The target, an S1 RNA-binding domain-containing protein from Kordia: MIRNINSWNTLKKELHIGEIISGKVFKIEPHGIYIDINKKFYGIVLAPYISKNRITVENYPKIGEIVTGLIIHFSEEIDQKNIEFNYVVVSMKDYISKSESSI

The starting design, a minibinder of 79 residues: MTEKEAIDEIEDEVADTYENFKKNGYSTEDFIKFLRRYLKPVASNPGDPLGRTLGDIIPDDEALEALAKIILDFFIARQ

Co-folded model of the target and the binder:
């Protein structure tokens, strides 16, 4: 029920919206990719945040690939087993846009 | 930004995801789950007209679910 609430609150104090973060892809789904950000909670790059261009699942970053993005949200969910499922939402699209404008 | 313009933009942003769900045999319930996950970050961005408009029309989880179903119905109707 509250197994990770203190750890989650600590993570939200360590990380900030707009911060650059990298993670290793460990799961690929049509809705997005799951990345290990070396924290107690993982990140998710939702499909619209992977690229500004059209992209199919076959062209998502591959498992084991390290991706870089901007933190855009801290999401809190409860799964079908009533277990809290908290994760960091990361945008590769917004990171690429920011990097291009700094040139 | 009008509510219609905001919804149209969301539909454009997620159209490829919807097609990927269909192609990979994912259910409409899976797409609703995705939309709930996607809409929260978008609606939380006050620096963007889309985020401000969506924030006004999604004040709670019930409204979020209702909007997700409207967007799904849009894609179903176009099949």
């Amino acid at each position: 029920m509250i197994r990770n609430i203190n750890s989650w609150n600590t993570l939200k104090k360590e990380l900030h919206i707009g911060e650059i973060i990298s993670g290793k892809v460990f799961k690929i789904e049509p809705h997005g990719i799951y990345i290990d950000i070396n924290k107690k909670f993982y990140g998710i790059v939702l499909a619209p945040y992977i690229s500004k261009n059209r992209i199919t699942v076959e062209n998502y970053p591959k498992i084991g690939e390290i991706v870089t993005g901007l933190i855009i949200h801290f999401s809190e969910e409860i799964d079908q087993k009533n277990i809290e499922f908290n994760y960091v939402v990361v945008s590769m699209k917004d990171y690429i846009s920011k990097s291009e404008s700094s040139i | 930004m009008t509510e219609k313009e905001a919804i149209d933009e969301i539909e454009d942003e997620v159209a490829d995801t919807y097609e990927n769900f269909k192609k990979n045999g994912y259910s409409t319930e899976d797409f609703i789950k995705f939309l709930r996950r996607y809409l929260k970050p978008v609606a939380s961005n006050p620096g963007d007209p889309l985020g401000r408009t969506l924030g006004d029309i999604i004040p709670d989880d019930e409204a979020l679910e209702a909007l997700a179903k409207i967007i799904l119905d849009f894609f179903i109707a176009r099949q």

The site on the target combined a largely nonpolar patch, including P30, H31, L46, A47, P48 and Y49, with the charged residues E29, R54, E77 and K93. From its first helix, the binder laid T17, F21 and N24 against this patch, while E13 and D16 formed salt bridges with target K93 and R54. From its second helix, F34 and Y38 covered target P48, R37 paired with target E77, and P41 rested on target strand residues H73 and V89. All structures and binding effects described here were computed, not measured.

The first variant carried R37E, and its predicted affinity sank below that of the starting design. In the second helix, arginine had hydrogen-bonded to target H31 and Y34, lain against L46 and formed a salt bridge with E77. Glutamate found hydrogen bonds to target S75 and Y87 but brought a negative charge close to E77. Repulsion between the two acids was a plausible cause, and the mutation was dropped.

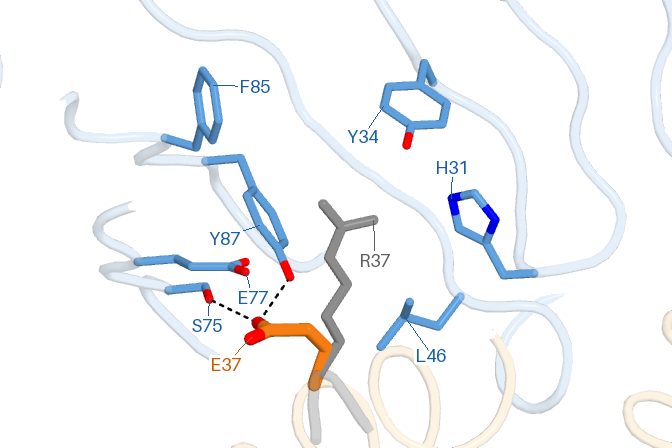
R37E near target H31, Y34, L46, S75, E77 and Y87, with the old side chain gray, the new one orange and target residues blue. Each close-up shows one of several predicted models, with close polar atoms joined by dashes; the description keeps to bonds found in a majority of the models.

After P41A, the predicted affinity for the target was higher. Alanine kept the contact with target H73 and gave up V89, while binder S44 gained packing and a hydrogen bond with H73, and binder N45 reached target I72. Proline lacks a backbone NH and strains a helix, so alanine may have let the end of the second helix settle against the target. This became the best design so far.

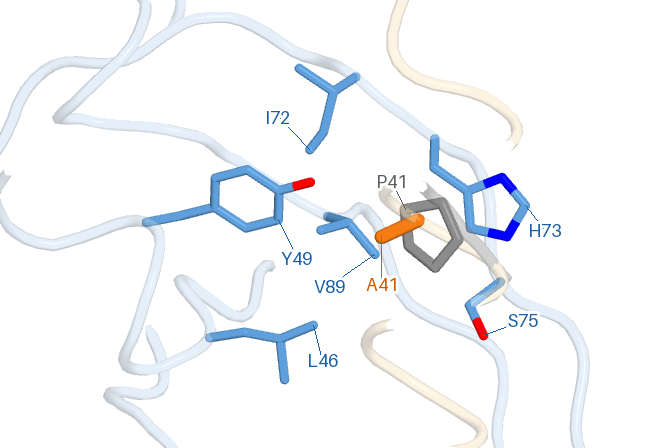
P41A with target Y49, I72, H73 and V89.

F34S+R37H was likely a large setback. Binder F34 had covered target H31 and P48, and R37 had engaged target L46, E77 and Y87. The variant could not be placed reliably on the target, so its contacts were unknown. Trading a phenyl ring for a small polar group plausibly cost packing, but the two mutations could not be judged separately, and neither was kept.

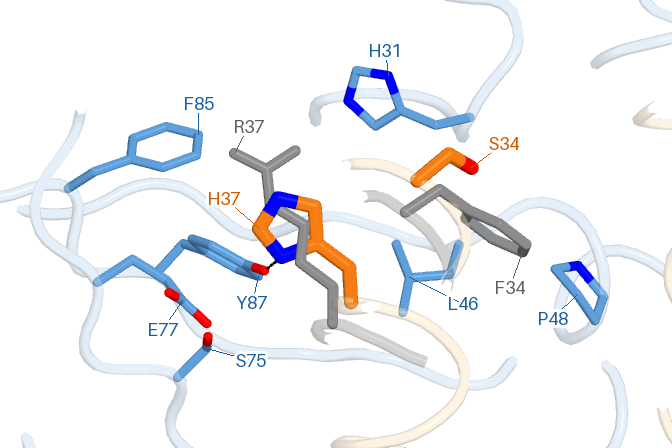
F34S+R37H with target H31, L46, P48, E77 and Y87.

The F34Y variant's affinity probably fell far below that of the best design so far. The new ring still met target H31 and P48 and also reached L46, while binder R37 lost its own contact with that leucine. Tyrosine adds only a hydroxyl, but that group needs room and a hydrogen-bond partner, and this patch may have offered neither. Phenylalanine stayed.

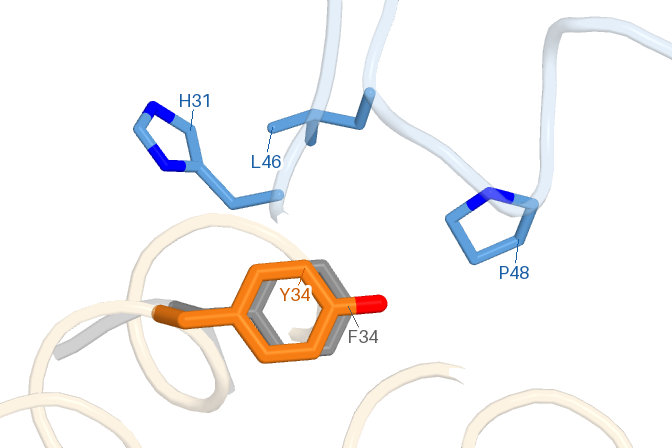
Binder F34Y beside target H31, L46 and P48.

After Y38W, the computed affinity was much lower. In the second helix, tyrosine had rested on target P48 and Y49. Tryptophan kept both and added target L46, but binder loop residue P46 lost touch with target I17. The bulkier ring may have shifted how the binder sat, showing that an added contact need not mean a better fit. The mutation was discarded.

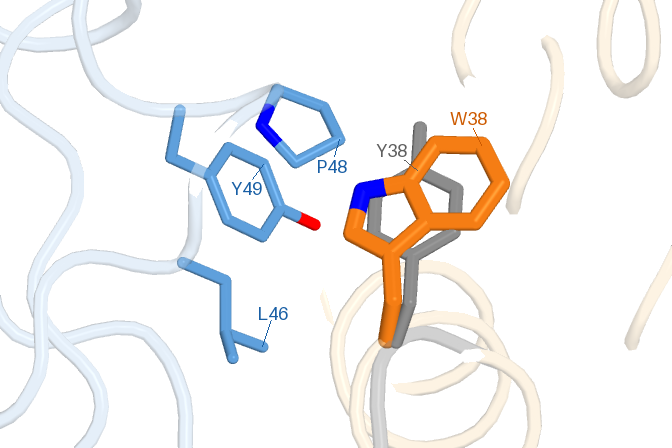
Y38W beside target L46, P48 and Y49.

A41M was likely a major step backward. Alanine had fitted against target H73, whereas the methionine variant gave no dependable model of the complex. The helix probably ran too close to the target here to accommodate a long side chain, and alanine was retained.

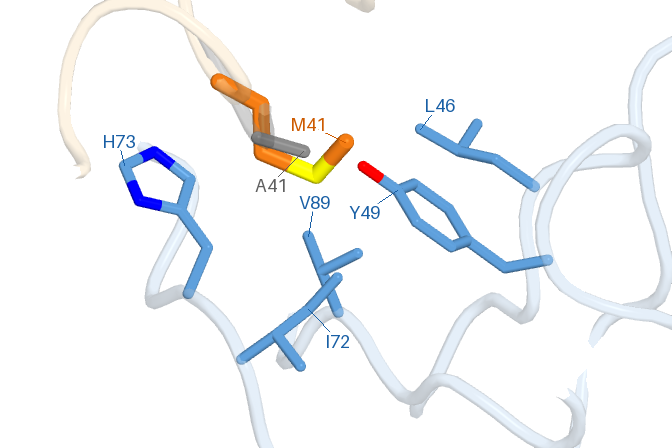
A41M with target L46, Y49, I72, H73 and V89.

The P46I variant's affinity probably rose above that of the best design so far. The loop proline had touched target I17, yet isoleucine made no lasting contact. Elsewhere, binder K40 gained a hydrogen bond to the backbone of target E76 and binder A41 met target Y49, while binder N45 lost target I72 and D94. The benefit was presumably indirect, through a rearranged loop. P46I was carried forward with P41A.

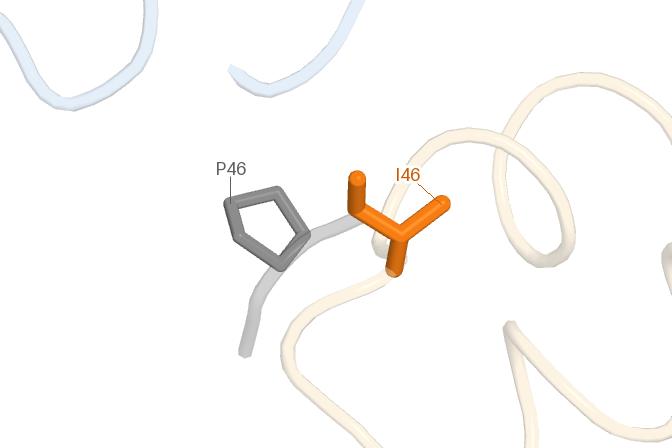
P46I, with the old binder laid onto the new pose and no target residue near enough to draw.

After A15G+K40R, the expected affinity was lower. Position 15, in the first helix, had no stable target contact with either residue. At position 40, lysine's hydrogen bond to the backbone of target E76 gave way to an arginine that only grazed target H73. That loss, glycine's tendency to loosen helices, or both could have been responsible. The pair was dropped.

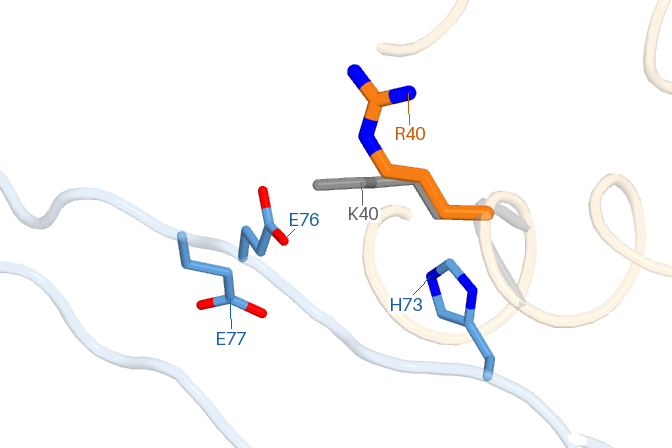
K40R near target H73, E76 and E77.

F21M+N45Q was likely an improvement. In the first helix, methionine lay against target P30 and H31 as phenylalanine had, and binder T17 gained a contact with H31. In the loop, where asparagine had lacked a steady partner, the longer glutamine hydrogen-bonded to the backbone of target I72. More adaptable packing or the added reach may have helped, but neither mutation was tested alone. Both entered the best design so far.

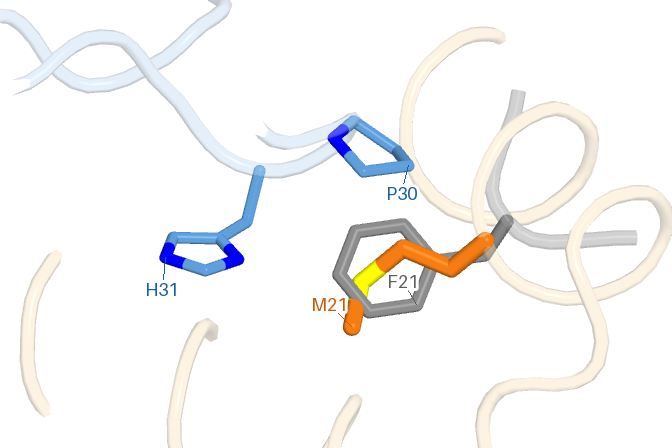
F21M beside target P30 and H31.

The R37A variant's affinity probably stayed level with that of the best design so far. Arginine had hydrogen-bonded to target Y34, lain against L46, E77 and Y87, and formed the E77 salt bridge, whereas alanine merely brushed those last three residues. Arginine's contacts may have done little more than repay the cost of ordering it and stripping away its water. This suggested that R37E had suffered from the added acid more than from the missing arginine. R37 stayed.

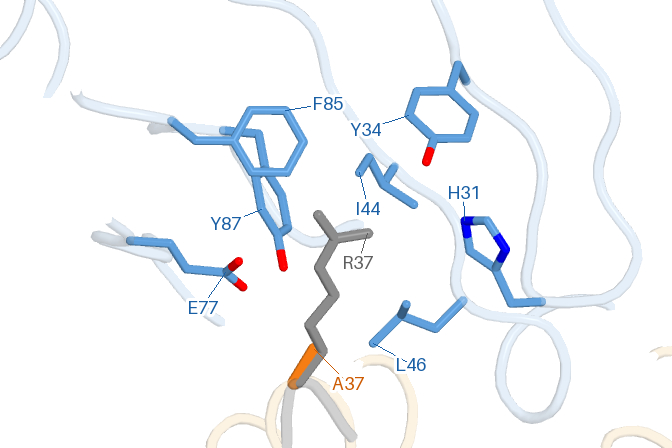
R37A with target Y34, L46, E77 and Y87.

After E9Q, the predicted affinity was about the same. Neither residue at this first-helix position held a target contact. The salt bridge between binder E13 and target K93 disappeared at no evident cost, and the mutation was not adopted.

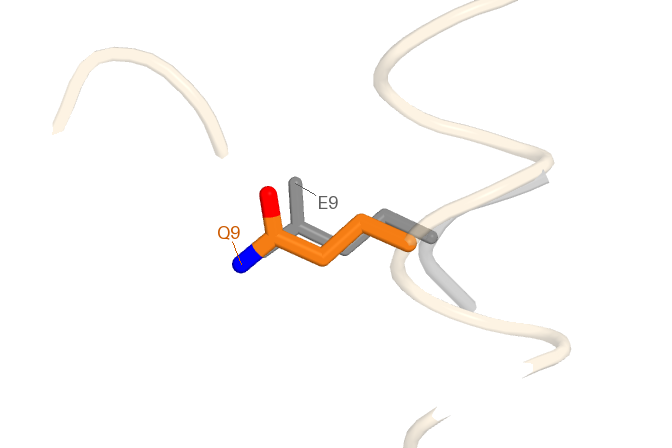
E9Q, with no target residue close enough to appear.

V14I was likely a severe setback. Valine, in the first helix, had only skimmed target P48, and isoleucine had no persistent contact. Binder T17 lost target H31 and A47, and binder F34 lost target L46. New contacts from binder E9, E13 and Q45 to target K93, P48 and Y49, respectively, did not compensate. The extra carbon may have pushed the helices out of their fit over the nonpolar patch, and valine was kept.

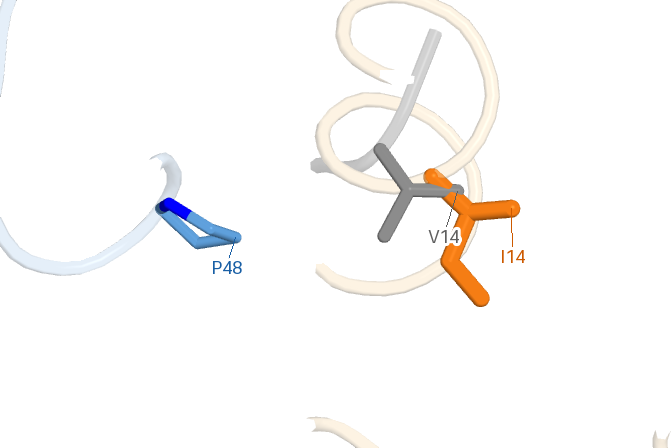
V14I near target P48.

The F34L variant's affinity probably sank below that of the best design so far. Phenylalanine had spanned target H31, L46 and P48, but leucine no longer reached P48. Binder T17 also lost target H31, although binder N20 gained a hydrogen bond to the backbone of target I55. Being nonpolar was apparently not enough without the ring's breadth, so F34 remained.

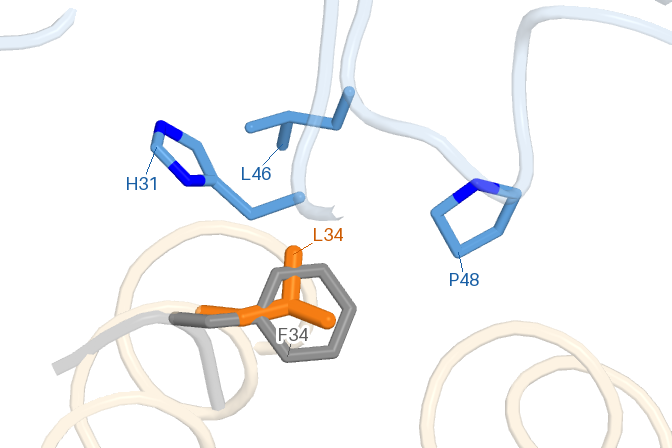
F34L beside target H31, L46 and P48.

After I70Q, the modelled affinity was essentially unchanged. This position in the fourth helix made no regular contact with the target before or after. The salt bridge from binder E13 to target K93 again vanished without apparent penalty. The mutation was not carried forward.

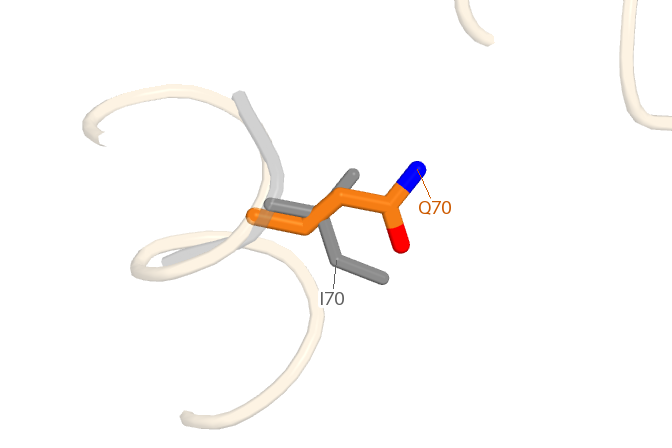
I70Q, with no target residue within drawing range.

I32L was likely a wash. Although position 32 lay in the second helix, neither side chain engaged the target, and no other contact changed. An exchange between nonpolar residues of equal size was presumably easy to absorb here. Isoleucine was left in place.

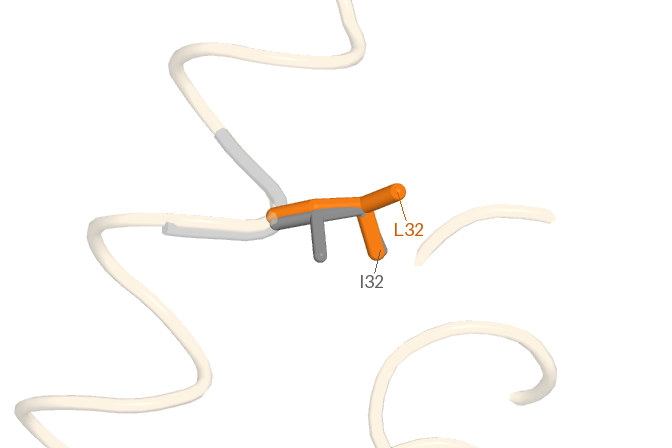
I32L, with no target residue near enough to show.

The E13A variant's affinity probably held level with that of the best design so far. Glutamate's salt bridge from the first helix to target K93 was replaced by a faint contact with target P48. This direct removal agreed with E9Q and I70Q in suggesting that the bridge added little, as is common when water competes for both charges. E13 was retained.

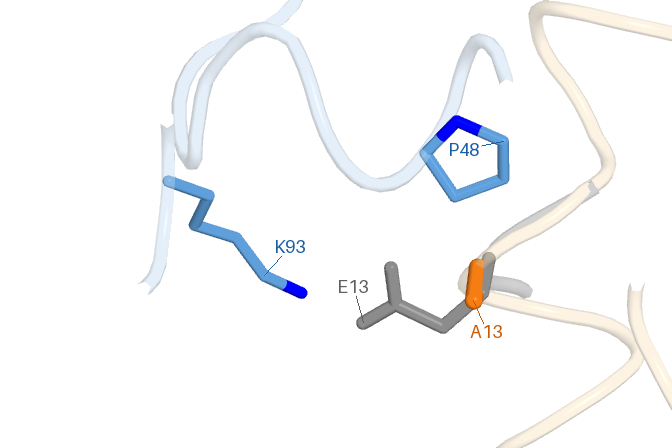
E13A near target P48 and K93.

The best design overall carried F21M+P41A+N45Q+P46I. It was predicted to bind far better than the starting design, and its interface was modelled with confidence.

Its sequence: MTEKEAIDEIEDEVADTYENMKKNGYSTEDFIKFLRRYLKAVASQIGDPLGRTLGDIIPDDEALEALAKIILDFFIARQ

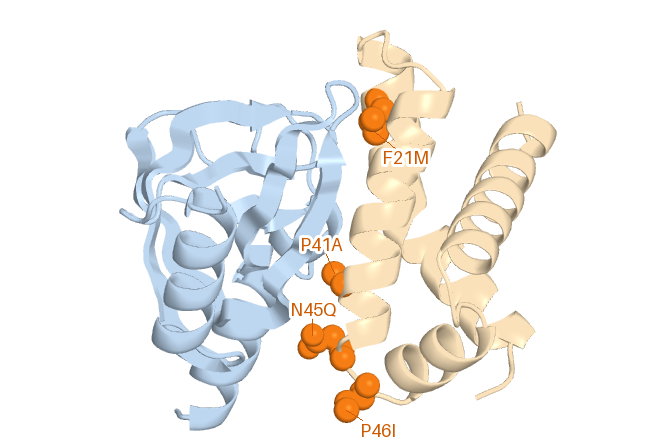
The whole final complex, with the target pale blue, the binder pale orange and the side chains that differ from the start as orange spheres.

The predictions favored a binder that fitted closely over target P30, H31, L46, A47, P48 and Y49, using T17, M21, F34 and Y38. Binder position 34 did best with phenylalanine, since leucine was worse and tyrosine much worse. Position 38 preferred tyrosine to tryptophan, and position 14 valine to isoleucine, so added bulk around this patch was best avoided. At position 21, either methionine or phenylalanine supplied nonpolar packing.

Near target I72 and H73, the predictions favored a small, helix-friendly alanine at binder position 41 over proline or methionine, and isoleucine over proline in the loop at 46. Binder K40 and Q45 offered hydrogen bonds to the target backbone, though neither was varied alone. Binder D16, N20, N24, Y26 and S44 also lined the interface but went untested. The salt bridges from binder E13 and R37 appeared individually dispensable, whereas an acid at position 37, facing target E77, was something to avoid. Above all, the predictions favored side chains of the right size and shape over the nonpolar patch.